The target is a DUF2188 domain-containing protein from Bacteroidota.

Target sequence: MPWYNGDYPPSYKNQPKEIRDKATEIANEVLRTTGNEGEAIATGLKQARIFFAKKKKEETRRKNSGG

Starting nanobody, numbered sequentially along the chain: EVQLVESGGGLVQAGDSLRLSCTASGRSVSDYSIAWFRQAPGKEREFVSVIAVRLGLTDYADSVRGRFSISADSAKNTVYLQMNSLKPEDTAVYYCAVFKRFIFDGDYTESDMAHWGQGTQVTVSS

Co-folded model of the target and the binder:
């Protein structure tokens, strides 16, 4: 089932809001394209963590480059 | 059915920058994950970069990470690959393609793609 309007998979309940919101957004897209809820939930969380880990690295490199 | 056309290739010197464009027709780029692959002479096509346009998710091959940047302009129905600090080893035909399904972190292969553009040549001189 897609998760809209502030809803999210129950297994995301204890994730930080930033992670939970992004993970839910990704999970909805995976669900739309694959129809597999379990895959959608797992992929959403994994990809959200990767997304924010990359964002932190880019912020660090930009600071180091730009002074 | 989606159609893809690459443009922006050319001959440049090592250290130069170049921006490739992948313009879609028939469907919105926001409906897809779109990848760039490249094929050097005598080699298989290899993954370069991917964007899931609606979600703003991107990934890169290690060989181009930090030098290449993928982005999208949905109003122009176009995905861009900004290539900085080009090296002779970046010489290849560059292809854009749409994924059959949403990208998963890991191995991105030709068999994961549904449709391909016709390619644009990038040549980087020493």
């Amino acid at each position: 089932m897609p998760w809209y309007n502030g809803d999210y998979p129950p297994s995301y309940k204890n994730q930080p809001k930033e992670i939970r919101d992004k993970a839910t957004e990704i999970a909805n897209e995976v669900l739309r394209t694959t129809g597999n809820e379990g895959e959608a939930i797992a992929t959403g969380l994994k990809q959200a963590r990767i997304f924010f880990a990359k964002k932190k690295k880019e912020e660090t490199r930009r600071k180091n480059s730009g002074g | 059915e989606v159609q893809l056309v690459e443009s922006g290739g050319g001959l440049v010197q090592a250290g130069d920058s170049l921006r490739l464009s992948c313009t879609a027709s028939g469907r919105s780029v926001s409906d897809y994950s779109i990848a760039w692959f490249r094929q050097a002479p005598g080699k298989e096509r290899e993954f370069v970069s991917v964007i899931a346009v609606r979600l703003g998710l991107t990934d890169y091959a290690d060989s181009v990470r930090g030098r290449f940047s993928i982005s999208a302009d949905s109003a122009k129905n176009t995905v861009y690959l900004q290539m900085n600090s080009l090296k002779p080893e970046d010489t290849a035909v560059y292809y854009c393609a749409v994924f059959k399904r949403f990208i998963f972190d890991g191995d991105y292969t030709e068999s994961d793609m549904a449709h391909w553009g016709q390619g644009t040549q990038v040549t980087v001189s020493s």

Every structure here is computed, and every gain or loss in binding is an estimate rather than a measurement.

## Mutant 1

What do R54K and T58W, in the binder's CDR2 loop, do to its affinity for the target?

Prediction: They raise it. Arg54 only grazes target Glu29, whereas the new lysine forms a salt bridge with it. Trp58 keeps threonine's backbone hydrogen bond to target Lys54 and adds packing against that residue. Either edit could account for the gain, and this mutant becomes the baseline.

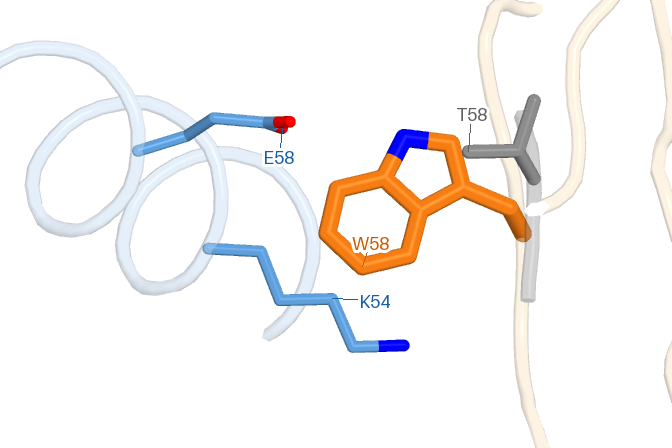
T58W beside target Lys54 and Glu58, with the old side chain gray, the new one orange and target residues blue. Dashes in these pictures mark polar contacts in a single prediction; some don't hold up in repeat predictions, and the text doesn't count them.

## Mutant 2

If L55I in CDR2 and F104S in CDR3 were adopted, would they be worth keeping?

Prediction: No, binding declines. In the baseline, Leu55 rests on target Glu25, Ile26 and Glu29 and makes a backbone hydrogen bond to Lys22, while Phe104 lies against target Gln47. The mutant cannot be placed reliably, so its contacts are unknown. Both edits are dropped.

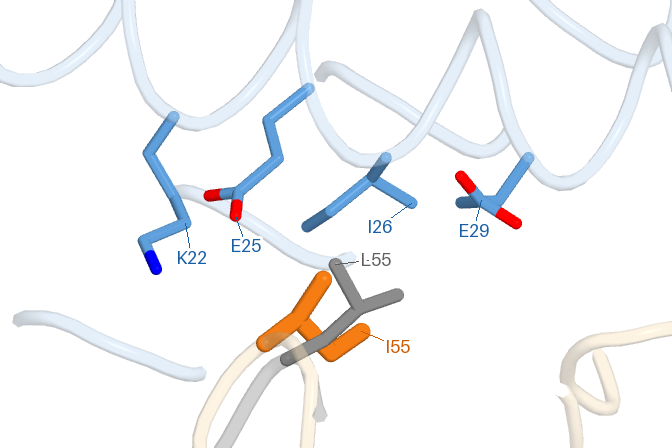
L55I with target Lys22, Glu25, Ile26 and Glu29.

## Mutant 3

How would L55F and F102S change the interaction with the target?

Prediction: They would weaken it greatly. Again no trustworthy complex emerges. A ring may crowd the site Leu55 occupies, and serine may be too small to replace the packing of CDR3's Phe102 on target Glu29 and Thr33. The baseline stands.

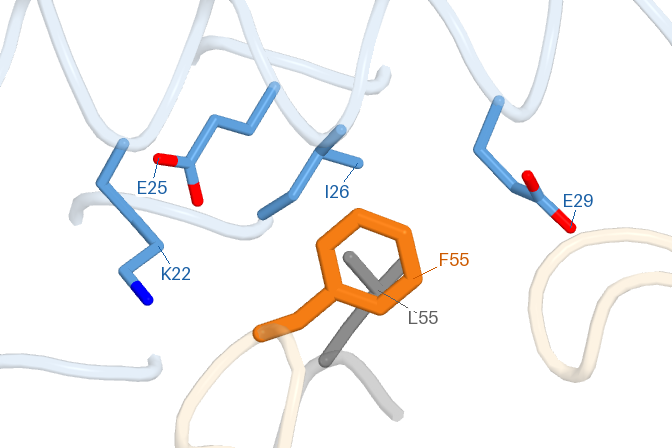
L55F with target Lys22, Glu25, Ile26 and Glu29.

## Mutant 4

Do L55V, L57I and G106Q make this nanobody a weaker binder?

Prediction: No, a much stronger one. Val55 keeps leucine's contacts with a smaller side chain. Ile57 stays on target Ile26 and Phe51 but exchanges Gln47 for Lys22. In CDR3, where Gly106 had no stable contact, glutamine hydrogen-bonds to target Gln47 and Lys54 and leans on Ile50.

The binder also shifts, moving Trp58 from target Lys54 onto Phe51. A closer nonpolar fit and the new hydrogen bonds may both contribute. All three edits enter the baseline.

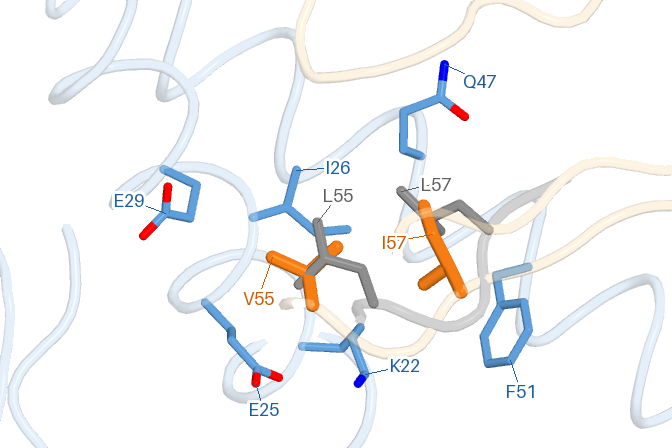
L55V and L57I among target Lys22, Glu25, Ile26, Glu29, Gln47 and Phe51.

## Mutant 5

Do I57M and D59W, both in CDR2, reduce binding to the target?

Prediction: Yes, sharply. Met57 touches the same residues as isoleucine. Trp59 still lies against target Lys54 but, being uncharged, cannot keep aspartate's salt bridge. The binder's Ile103 also leaves target Ile26 and Val30, so the cost may extend to CDR3. Neither edit is kept.

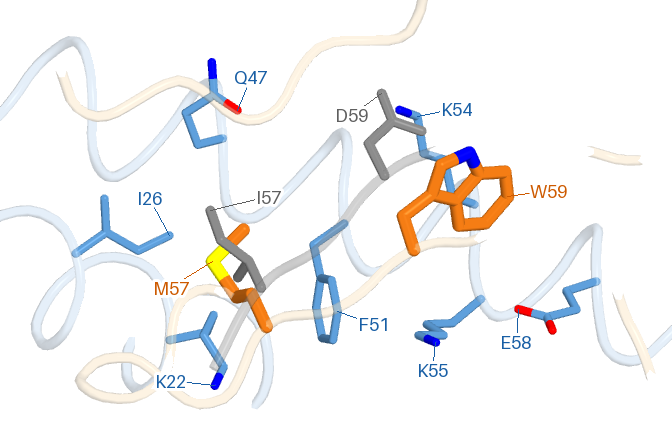
I57M and D59W near target Lys22, Ile26, Phe51 and Lys54.

## Mutant 6

What do G56D in CDR2 and F99Y in CDR3 do to affinity?

Prediction: They raise it. Asp56, like glycine, only brushes target Lys22 and Phe51, and neither residue at position 99 makes lasting contact. Some contacts elsewhere even disappear, including the hydrogen bond from Gln106 to target Lys54. The contacts do not explain the gain, but both edits join the baseline.

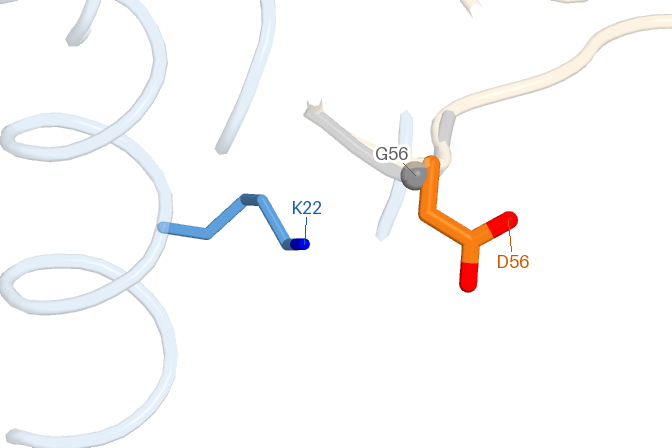
G56D near target Lys22.

## Mutant 7

Would D59E and F104E be worth keeping for binding purposes?

Prediction: No, binding declines. Glu59 preserves the salt bridge to target Lys54 but loses the packing. Glu104 trades a backbone hydrogen bond to target Gln47 for a hydrogen bond to Thr43 and a salt bridge to Lys46. However, the binder moves, and its Lys54 loses the salt bridge to target Glu29. The new polar contacts apparently fail to repay such losses, and the baseline stays.

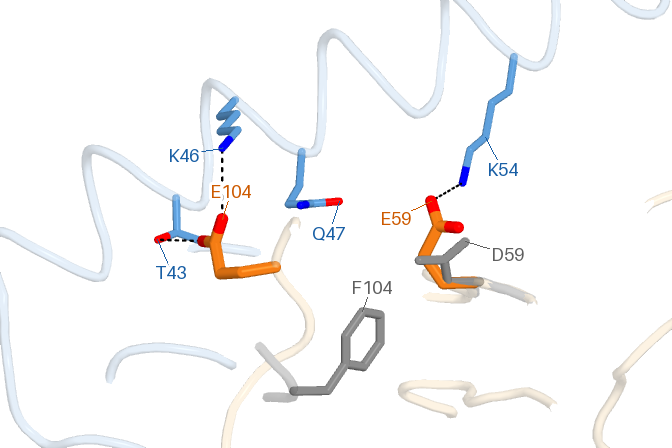
F104E and D59E with target Thr43, Lys46, Gln47 and Lys54, the old binder overlaid on the new pose.

## Mutant 8

How would K54S and I57V change the interaction?

Prediction: They would weaken it. Short, neutral serine gives up both the packing and the salt bridge with target Glu29, though it also removes a positive charge near target Arg32. Val57 keeps isoleucine's partners, so the lost bridge is the more visible explanation. Both edits are set aside.

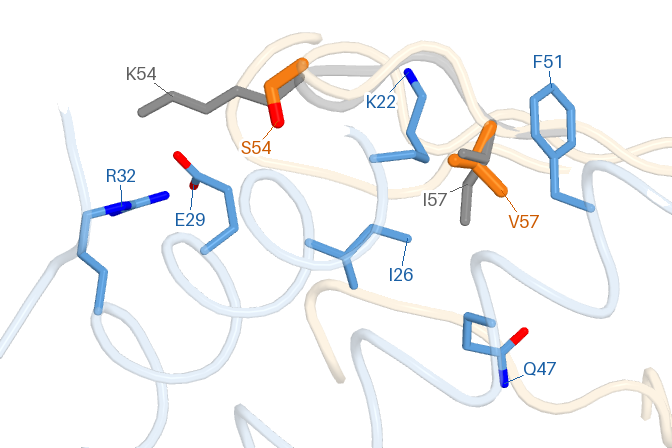
I57V and K54S with target Lys22, Ile26, Glu29, Arg32 and Phe51.

## Mutant 9

Do F102A and D105N, both in CDR3, make this a weaker binder?

Prediction: Yes, far weaker. Phe102 covers target Glu29, whereas little Ala102 touches Thr33 instead. Asn105 resembles aspartate in shape but lacks its charge, so the salt bridge to target Lys46 goes. Either loss could matter, and the baseline is unchanged.

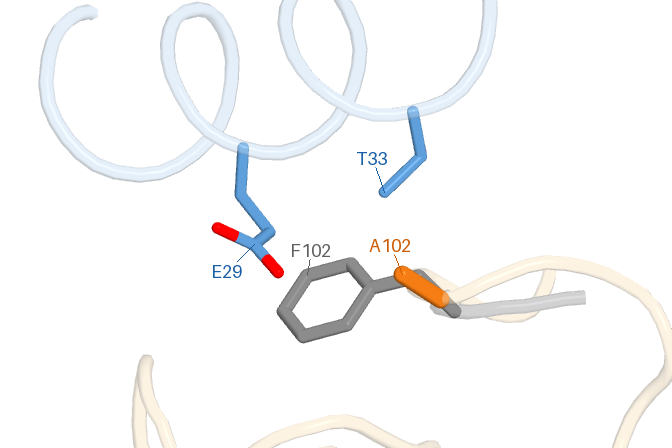
F102A beside target Glu29 and Thr33.

## Mutant 10

Do F102M, I103Q and D105H reduce binding?

Prediction: Yes, greatly. Met102 still lies on target Glu29 and adds a backbone hydrogen bond to Thr33. But polar Gln103 gives up isoleucine's hydrophobic contact with target Val30, His105 loses the bridge to Lys46, and the binder shifts. CDR3 seems to lose much of its hold, and none of these edits is retained.

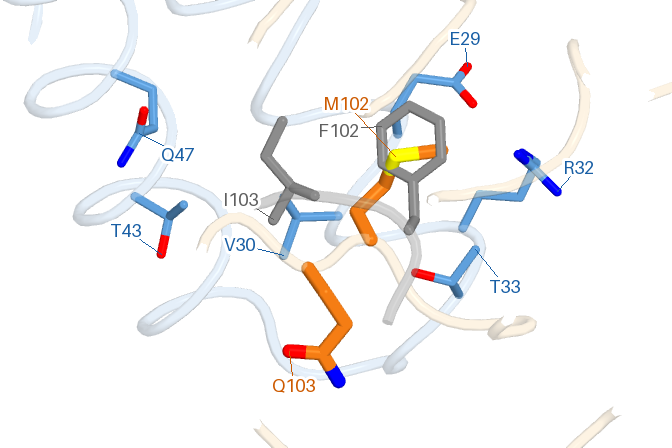
F102M and I103Q near target Glu29, Val30 and Thr33.

## Mutant 11

What do V55I and I57L do to affinity?

Prediction: They lower it substantially. Ile55 makes the same contacts as valine, while Leu57 keeps target Ile26 and Phe51 but loses Lys22. That visible change is modest for so large a drop, suggesting that exact side-chain shape matters here. The baseline keeps Val55 and Ile57.

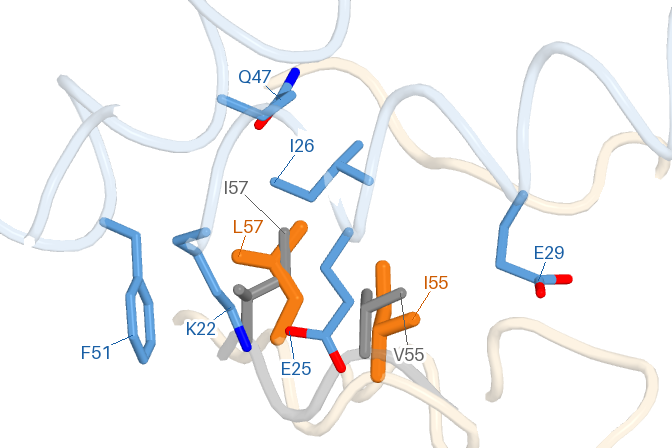
V55I and I57L among target Lys22, Glu25, Ile26, Glu29 and Phe51.

## Mutant 12

If D56Q and D59G were adopted, would they be worth keeping?

Prediction: No, binding declines steeply. Both edits remove a negative charge from CDR2, and glycine has no side chain to replace Asp59's packing and salt bridge with target Lys54. With no dependable model of the complex, this explanation is tentative. Both aspartates stay.

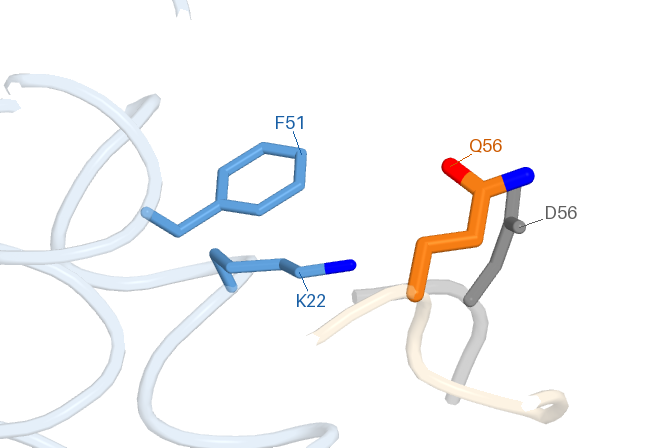
D56Q near target Lys22 and Phe51.

## Mutant 13

How would V55L and I57L, which restore the starting leucines, change the interaction?

Prediction: They would weaken it markedly. Leu55 matches valine's contacts, but Leu57 again misses target Lys22, and the binder's Trp58 comes off Phe51. Since Gln106 is still present, this suggests that the Val55 and Ile57 pair matters in its own right. The pair stays in the baseline.

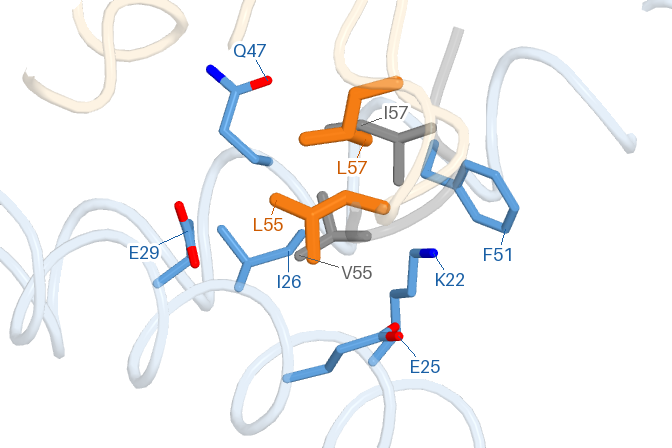
V55L and I57L among target Lys22, Glu25, Ile26, Glu29 and Phe51.

## Mutant 14

Do D59S, R101H and F102A make this a weaker binder?

Prediction: Yes, much weaker. Ser59 offers target Lys54 a hydrogen bond in place of a salt bridge. In CDR3, His101 loses arginine's bridge to target Glu39, and Ala102 again touches Thr33 rather than Glu29. The blame cannot be divided among the edits, and all are discarded.

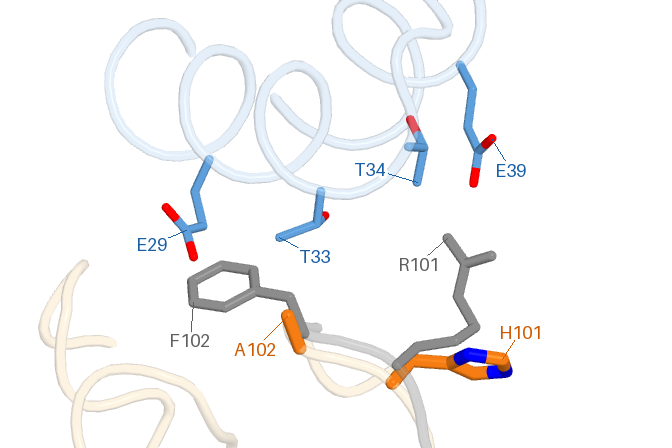
F102A and R101H near target Glu29, Thr33 and Glu39.

## Mutant 15

Do D56L and F102Y reduce binding?

Prediction: Yes, heavily. Leu56 remains as peripheral as aspartate, and Tyr102 keeps target Glu29 while adding Thr33. Elsewhere, Ile57 slips from target Lys22 to Gln47, and Asp59 stops packing on target Lys54. Contacts at the edited sites do not explain the drop, and the baseline holds.

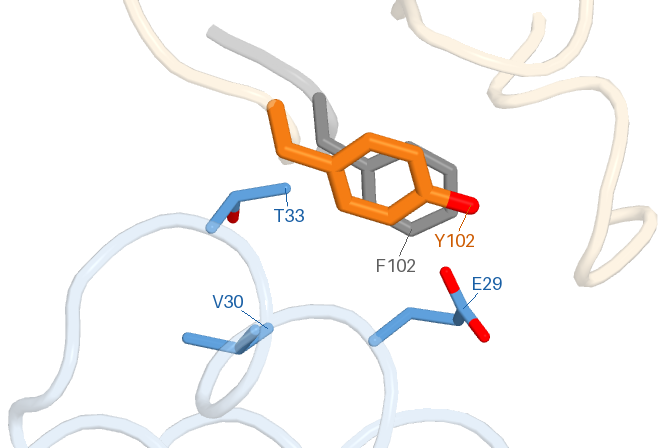
F102Y with target Glu29, Val30 and Thr33.

## Mutant 16

What do I57L and F104L do to affinity?

Prediction: They lower it greatly. Leu57 touches target Gln47 instead of Lys22. Leu104 loses phenylalanine's backbone hydrogen bond to Gln47, and the binder's Asp59 loses its bridge to target Lys54. Because a backbone bond needs no particular side chain, the ring may help by positioning the loop. Neither edit is adopted.

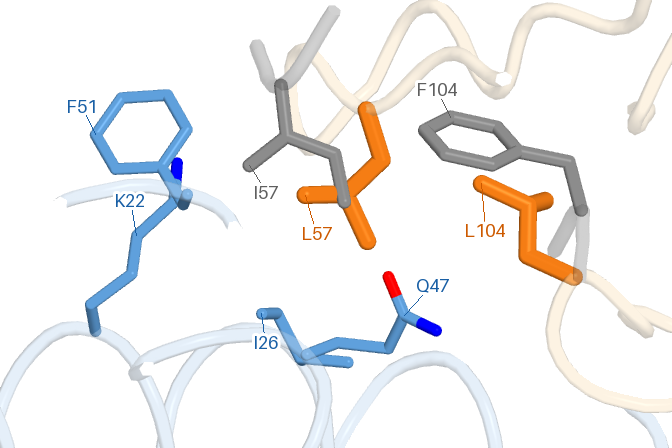
I57L and F104L with target Lys22, Ile26, Gln47 and Phe51.

## Mutant 17

Would D56E, F104K and D105E be worth keeping?

Prediction: No, binding falls a long way. Glu56 stays marginal, and Glu105 preserves the bridge to target Lys46. Lys104 loses the backbone bond to target Gln47 and only grazes Glu39, perhaps bringing unwelcome positive charge toward Lys46. The binder shifts, and Asp59 parts from target Lys54. The baseline is retained.

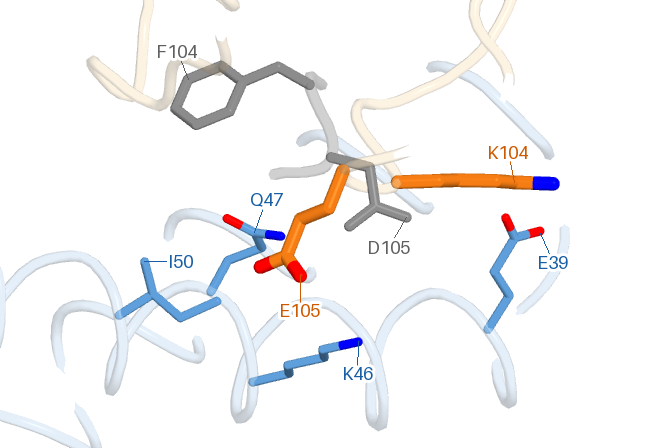
D105E and F104K near target Glu39, Lys46, Gln47 and Ile50.

## What the predictions favor

The best design is mutant 6, which carries R54K, L55V, G56D, L57I, T58W, F99Y and G106Q and is predicted to bind far better than the starting nanobody.

Final sequence: EVQLVESGGGLVQAGDSLRLSCTASGRSVSDYSIAWFRQAPGKEREFVSVIAVKVDIWDYADSVRGRFSISADSAKNTVYLQMNSLKPEDTAVYYCAVYKRFIFDQDYTESDMAHWGQGTQVTVSS

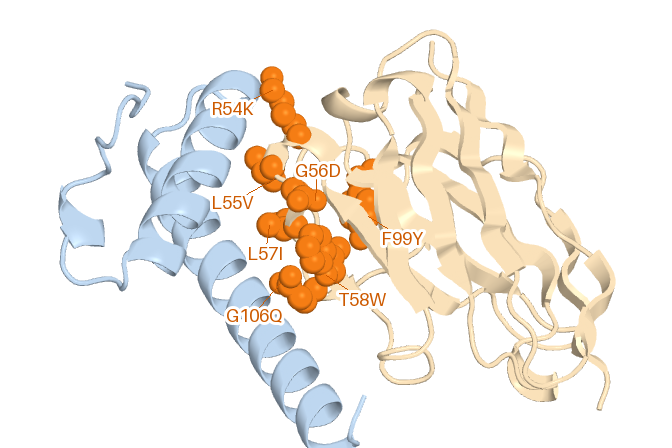
The whole final complex, with the target pale blue, the binder pale orange and side chains that differ from the start as orange spheres.

The predictions favor closely fitting nonpolar side chains on the target's helices. In CDR2, Val55 sits on target Glu25, Ile26 and Glu29, Ile57 on Lys22, Ile26 and Phe51, and Trp58 on Phe51 and Lys55. In CDR3, Phe102 covers target Glu29 and Ile103 meets Val30.

Around these, the models favor complementary charges: binder Lys54 with target Glu29, Asp59 with target Lys54, Arg101 with Glu39, and Asp105 with Lys46. Target Gln47 takes hydrogen bonds from Gln106 and the backbone of Phe104. Asp56 and Tyr99 are favored as a pair, without a clear contact to explain why.

The predictions argue against removing those salt bridges, enlarging Val55, returning leucine to position 57, or replacing Phe102 or Phe104. Because edits always come in groups, these cautions are firmer for the combinations than for any single residue. Even chemically similar replacements can accompany large predicted losses, and an added contact is no guarantee of a gain.